Side-chain chemistry for a minibinder against a MoaD/ThiS protein

How does a small helical protein grip a surface where greasy strand residues lie beside charged loops and exposed backbone? Covering hydrocarbon is usually favorable, but any polar group that loses its water needs a new partner. That is the problem posed by this site on a MoaD/ThiS family protein from Rhodospirillales.

Target sequence: MPATSRIRWYPPLDSVKGRETELVLEAPILMGELLKRFCREDAALQRFIPAGMENGDVAGFMVLQGETLLRPTDTVEPGANLDILSAIDGG

Starting minibinder, 85 residues: SEEVIVRVVKPEFLEELKEFIRGQYRSKIRYIARELGISEKEVERLLDKEIERFLRLVLNAKRPSKSFDEIFEAVRNKYKEKYGQ

Predicted starting complex, target first:
């Protein structure tokens, strides 16, 4: 069932995405696939990927759902609210 | 008037976040440990307060004052000054 998720972007990611964005998901998606989608939609996010890493398996993003740190293989349900932090200063 | 910490996390969750960051920087931690002649665990101990400070700033929606590269350099330099190596 489609639902709106709210994504809170923590500094310095907020300089690219703003403090909050909305995302309508039609179906569940893997967290890793969601991050790849964000990076494709906004290439500026790619500077937060550690140097020498080119695949989507490892990213410098911490994706939190409440007090759960999501792994790339965890599923994001429509309507889930996420906090996204960077472990890398991209700016 | 005073800035309020908006997000409080359980200690075990904070430790999980610290471990994620250590994982991102494992190669650099290993390199510094080798350079200083100490264990990786010792480097992690030296980094602990700086990583926690970083996380508390970011979780409270504040911009960190140092990059991780600057944090690692500061720890390396402080160790060398203290022990004359």
């Amino acid at each position: 069932m489609p639902a709106t998720s709210r994504i809170r972007w923590y500094p310095p990611l907020d300089s690219v995405k703003g403090r909050e964005t909305e995302l309508v998901l039609e179906a569940p998606i893997l967290m890793g696939e969601l991050l790849k989608r964000f990076c494709r939609e906004d290439a500026a996010l790619q500077r937060f990927i550690p140097a020498g890493m080119e695949n989507g398996d490892v990213a410098g993003f911490m994706v939190l759902q409440g007090e759960t740190l999501l792994r790339p293989t965890d599923t994001v349900e429509p309507g889930a609210n996420l906090d996204i932090l960077s472990a890398i200063d991209g700016g | 008037s005073e800035e309020v910490i908006v997000r409080v996390v359980k200690p075990e969750f904070l430790e999980e976040l610290k471990e994620f960051i250590r994982g991102q920087y494992r190669s650099k931690i290993r390199y510094i440990a080798r350079e200083l002649g100490i264990s990786e665990k010792e480097v992690e101990r030296l980094l602990d307060k700086e990583i926690e400070r970083f996380l508390r700033l970011v979780l409270n929606a504040k911009r960190p004052s140092k990059s991780f590269d600057e944090i690692f350099e500061a720890v390396r330099n402080k160790y060398k000054e203290k022990y004359g190596q």

All structures and binding effects here are computed, and only experiments could confirm them. Each mutant is compared with the parent, meaning the best design so far, and changes always refer to binder residues.

1. What does Y31→R + R63→P do? Prediction: binding is stronger, and this mutant becomes the parent. Position 31, in helix 1, has no lasting target contact either way, while the loop proline gives up a salt bridge to target D14. The contacts do not explain the gain.

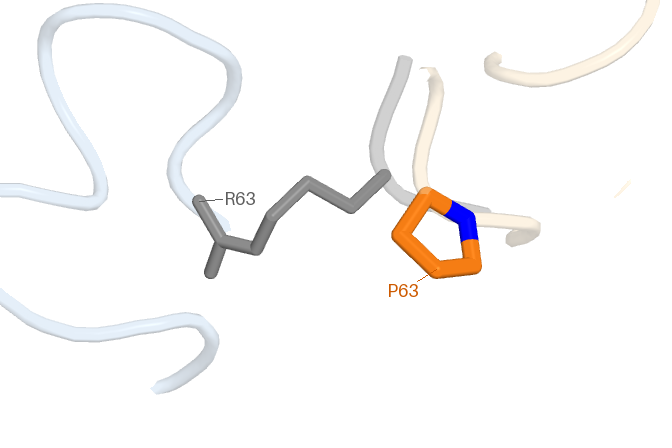
R63→P, with the old binder overlaid on the new pose; close-ups show old side chains in gray, new ones in orange and target residues in blue, though none is near enough here. Throughout, dashed lines are the polar contacts of just the one model drawn; the text follows the consensus of the predictions, so the two can differ.

2. How does V58→F + D69→N fare? Prediction: binding is much weaker, with no reliable placement of the binder. The parent's V58, in helix 2, nestles against target Y10, D83 and L85. A phenyl ring may be too large there, though the helix 3 change at 69 could also contribute.

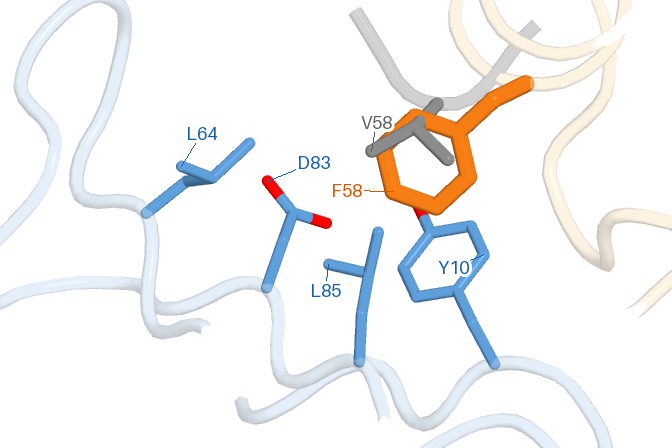
V58→F overlaid on the parent's pose, with target Y10, L64, D83 and L85.

3. What about F20→I + V58→H + K66→I? Prediction: much weaker binding, and an uncertain pose. The mutant removes a helix 1 ring from target M62 and L69, puts a polar ring in valine's largely greasy niche, and replaces a loop lysine that grazes target P11. Their effects cannot be separated.

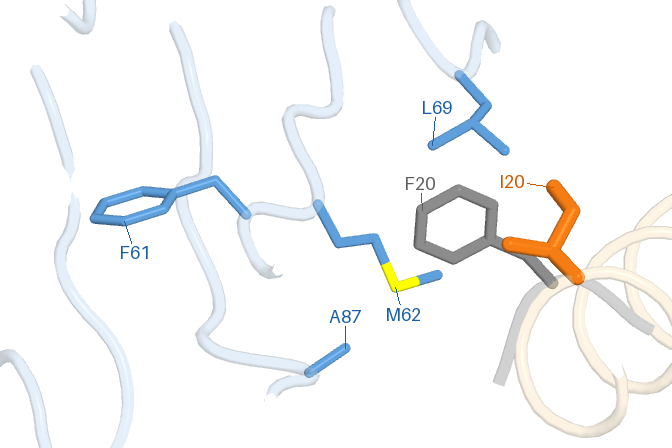
F20→I overlaid on the parent's pose, with target F61, M62, L69 and A87.

4. What follows from F13→Y + L17→F + R31→T? Prediction: binding weakens greatly, and no dependable complex emerges. In the parent's helix 1, F13 rests on target E67 and T68, and L17 on target M62, L64 and L69. Enlarging both may crowd this face.

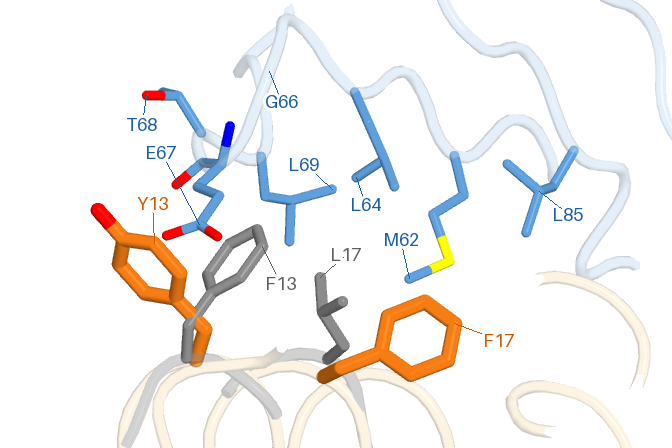
F13→Y + L17→F overlaid on the parent's pose, with target residues including M62, L64, E67 and L69.

5. How does I21→V + D69→N compare? Prediction: binding is weaker. The smaller valine in helix 1 still reaches target M62. Asparagine removes a negative charge near target D89, but the hydrogen bond to target G90's backbone goes, as does binder Q24's bond to target A87. Those losses may outweigh the eased repulsion.

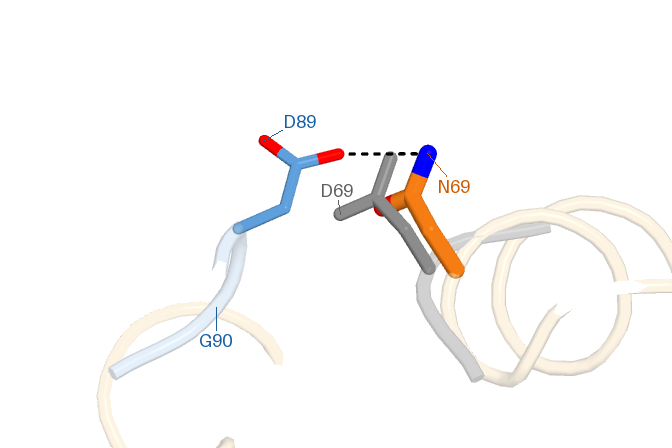
D69→N beside target D89 and G90.

6. What happens with F13→Y + K66→R + D69→F? Prediction: far weaker binding, without a trustworthy pose. Tyrosine adds a hydroxyl near target E67 and T68, arginine keeps the loop's charge, and a phenyl ring cannot hydrogen-bond as aspartate can near target G90. No single change can be blamed.

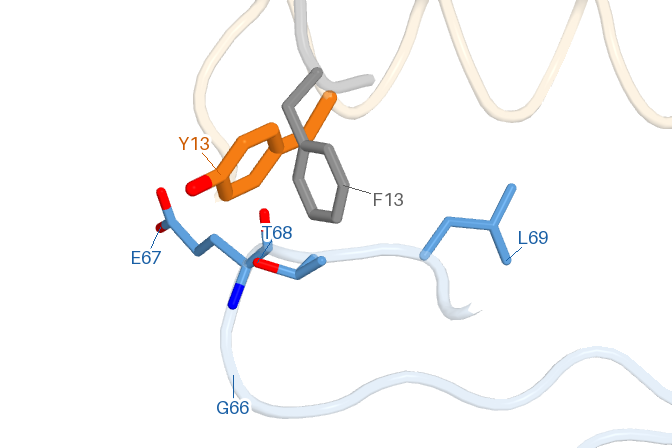
F13→Y overlaid on the parent's pose, with target G66, E67, T68 and L69.

7. Where does F13→L + L59→R land? Prediction: binding is much weaker, and the binder's position is unclear. Leucine shrinks the side chain facing target E67 and T68. In helix 2, L59 only brushes target L64 and G66, but a long, charged arginine may be hard to accommodate there.

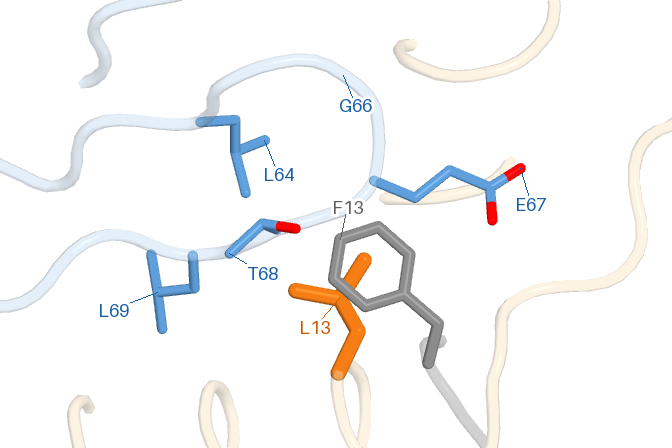
F13→L with target L64, G66, E67, T68 and L69.

8. What does F54→W do? Prediction: binding strengthens, and the change is carried forward. In helix 2, phenylalanine leans on target L85, whereas tryptophan reaches target M62 and S86, so the broader ring probably covers the strands better. Binder R7 also gains a salt bridge to target D83, and binder Y25 shifts its hydrogen bond from the backbone of target I88 to that of A87.

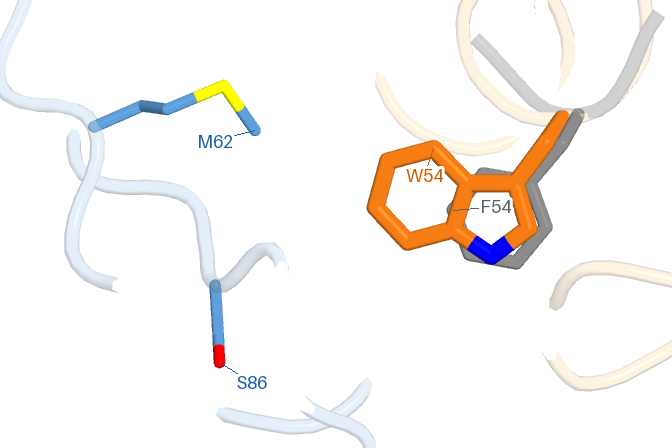
F54→W with target M62 and S86, the old binder overlaid on the new pose.

9. How does A61→D fare? Prediction: binding is about the same, so the parent stays. The loop alanine skims target Y10, P11 and R19, while aspartate forms salt bridges with target R8 and R19. Pairing these charges may only repay the cost of taking water from them.

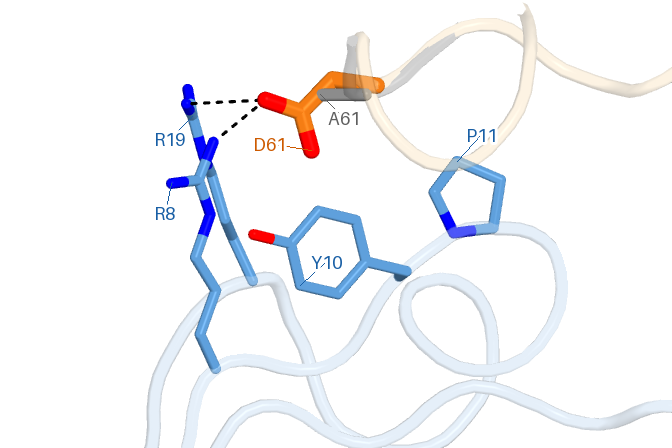
A61→D with target R8, Y10, P11 and R19.

10. What about F13→L + L17→I + A61→H? Prediction: stronger binding, and all three changes enter the parent. L13 keeps the ring's contacts with target L64, E67 and L69 but not T68, and position 17 moves from target L69 to L64. Histidine lies against target Y10 and R19, which alanine hardly reaches, while binder R7 and K10 both engage target E67. The fit seems better overall, though the credit cannot be divided here.

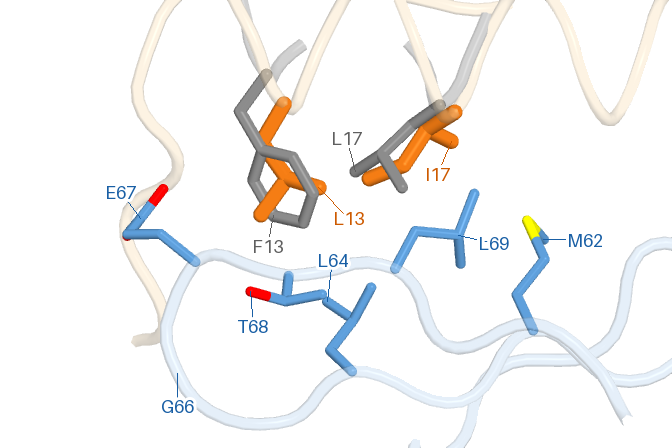
F13→L + L17→I with target residues including M62, L64, E67 and L69.

11. What does L13→F do alone? Prediction: binding becomes much weaker, with no reliable pose. Leucine fits among target L64, E67 and L69. Earlier parents accommodate phenylalanine, so the preference appears to depend on context, perhaps on the branched I17 one helical turn away.

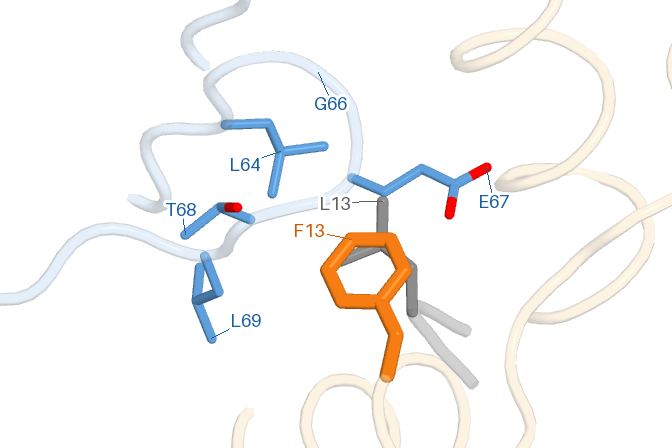
L13→F with target L64, G66, E67, T68 and L69.

12. How does Q24→R + H61→N compare? Prediction: binding is essentially unchanged, and the parent is kept. Arginine in helix 1 meets target I88 as glutamine does, and asparagine preserves the contacts with target Y10 and R19. Both positions seem to allow some polar variety.

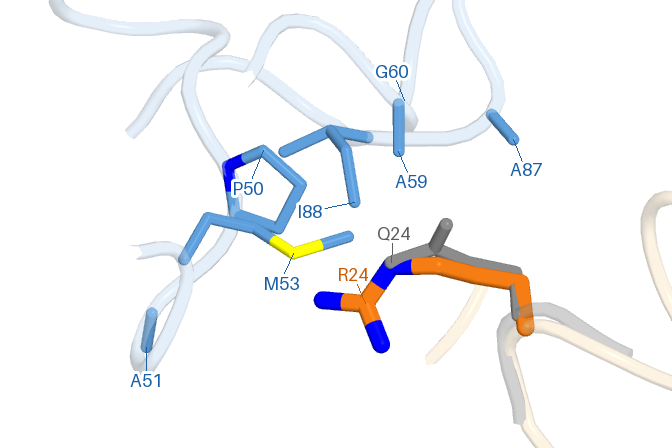
Q24→R with target residues including P50, A59, A87 and I88.

13. What follows from R7→W + H61→Q + K62→Y? Prediction: binding is far weaker, and the complex is poorly defined. Among these loop changes, losing R7 is a plausible cause, since tryptophan cannot replace its salt bridges to target E67 and D83. The changes near target Y10 and P11 may also matter.

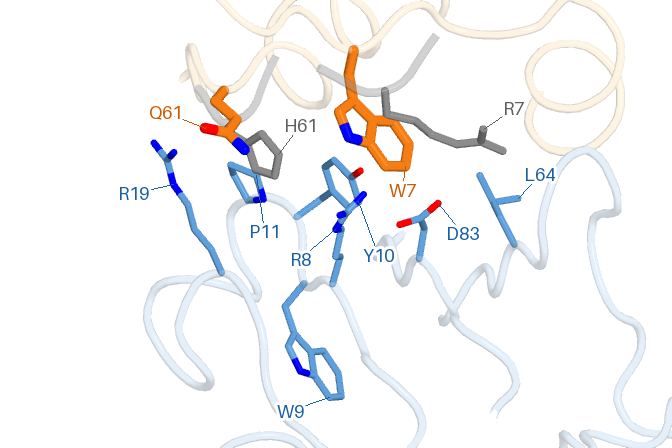
R7→W + H61→Q overlaid on the parent's pose, with target residues including Y10, R19, L64 and D83.

14. Where does V9→K + W54→I + H61→I land? Prediction: much weaker binding, with no convincing placement. V9 has only a glancing contact with target E67. The isoleucines remove one ring from target M62 and S86 and another from target Y10 and R19, which may leave both patches poorly covered.

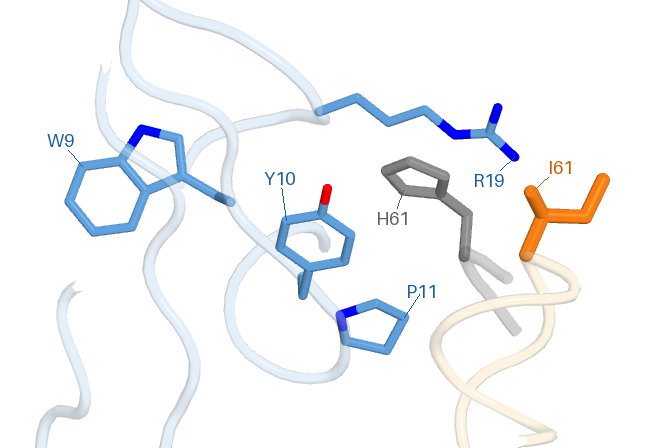
H61→I overlaid on the parent's pose, with target W9, Y10, P11 and R19.

15. What happens with F20→Y + S67→K? Prediction: binding weakens. Tyrosine stays on target M62 and L69 and hydrogen-bonds to the backbone of target A59 and F61, but loses contact with G60 and A87. The loop lysine touches target D89, as serine does, without forming a salt bridge. The new bonds may not compensate for the altered packing.

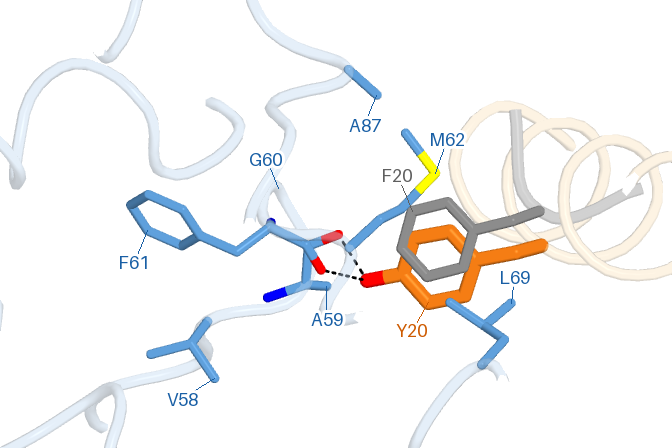
F20→Y with target residues including A59, F61, M62 and L69.

16. What does H61→D do? Prediction: binding is weaker. Aspartate gains a salt bridge to target R8 and still touches R19, but leaves target Y10. Since aspartate also does no better than alanine in mutant 9, covering that tyrosine seems more valuable than pairing charges.

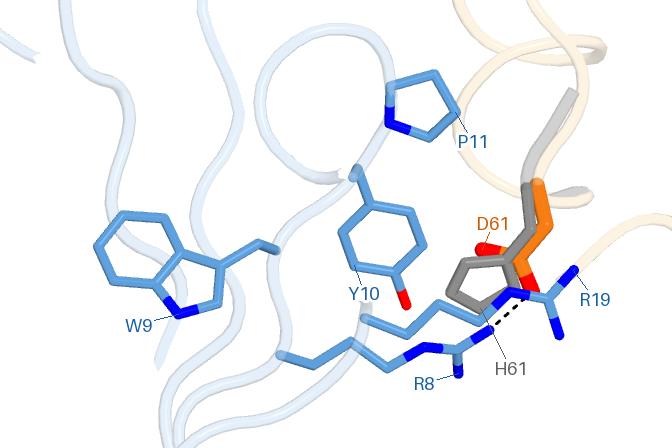
H61→D with target R8, W9, Y10, P11 and R19.

17. How does R7→T + L13→A + Q24→H fare? Prediction: binding weakens sharply. Threonine forfeits the salt bridges to target E67 and D83, alanine scarcely reaches target E67, T68 and L69, and position 24 turns from target I88 toward P50 and A59. Shortening both side chains around target E67 is a likely cost.

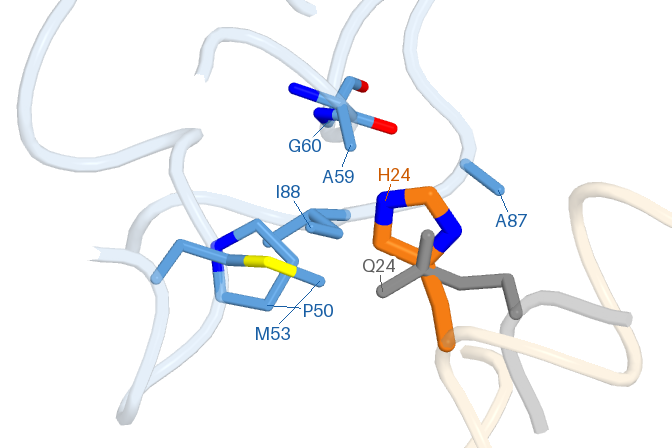
Q24→H with target residues including P50, A59, A87 and I88.

18. What about L13→S? Prediction: much weaker binding. Serine hydrogen-bonds to the backbone of target E67 and L69 and touches T68, but gives up leucine's packing against target L64, E67 and L69. Binder R7 also loses its bridge to target E67. Polar bonds appear a poor substitute for nonpolar bulk here.

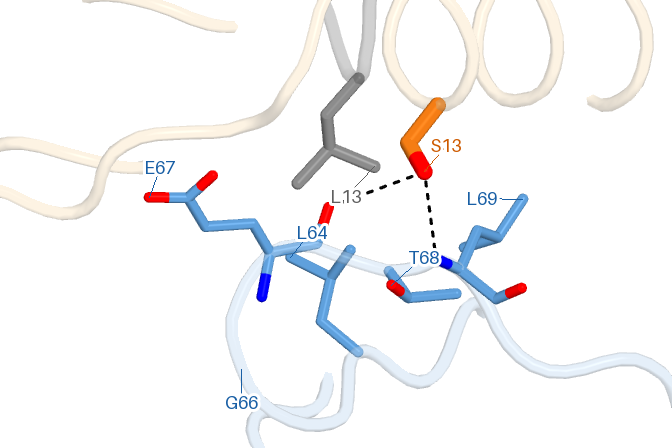
L13→S with target L64, G66, E67, T68 and L69.

The best design in the series is mutant 10, which carries F13→L + L17→I + Y31→R + F54→W + A61→H + R63→P. Its interface is modelled with confidence, and its predicted binding is far stronger than that of the start.

Final sequence: SEEVIVRVVKPELLEEIKEFIRGQYRSKIRRIARELGISEKEVERLLDKEIERWLRLVLNHKPPSKSFDEIFEAVRNKYKEKYGQ

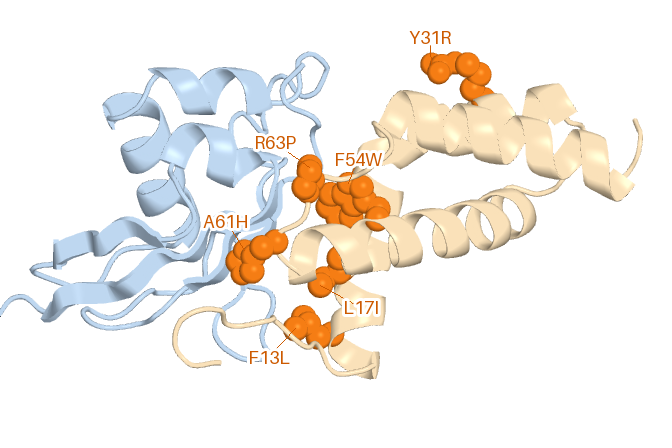
The whole final complex, with the target pale blue, the binder pale orange and side chains that differ from the start as orange spheres.

The predictions favor a closely fitted hydrophobic center. Binder L13, I17, F20 and I21 cover target M62, L64 and L69, W54 lays a broad ring on target M62 and S86, and V58 and L59 meet target Y10 and L85. Single changes support tryptophan at 54 and, in the final setting, leucine at 13. Around the edge, the favored design has arginine at 7 between target E67 and D83, and a side chain at 61 that covers target Y10, such as histidine or perhaps asparagine. Binder Y25 and F68 add hydrogen bonds along the target's A87 to D89 loop.

In this setting, the predictions disfavor phenylalanine or serine at 13 and aspartate in place of H61. Combined changes also caution, less directly, against rings at 58, arginine at 59, and replacing F20 or R7. Extra hydrogen bonds or salt bridges are not expected to help when they come at the expense of close packing.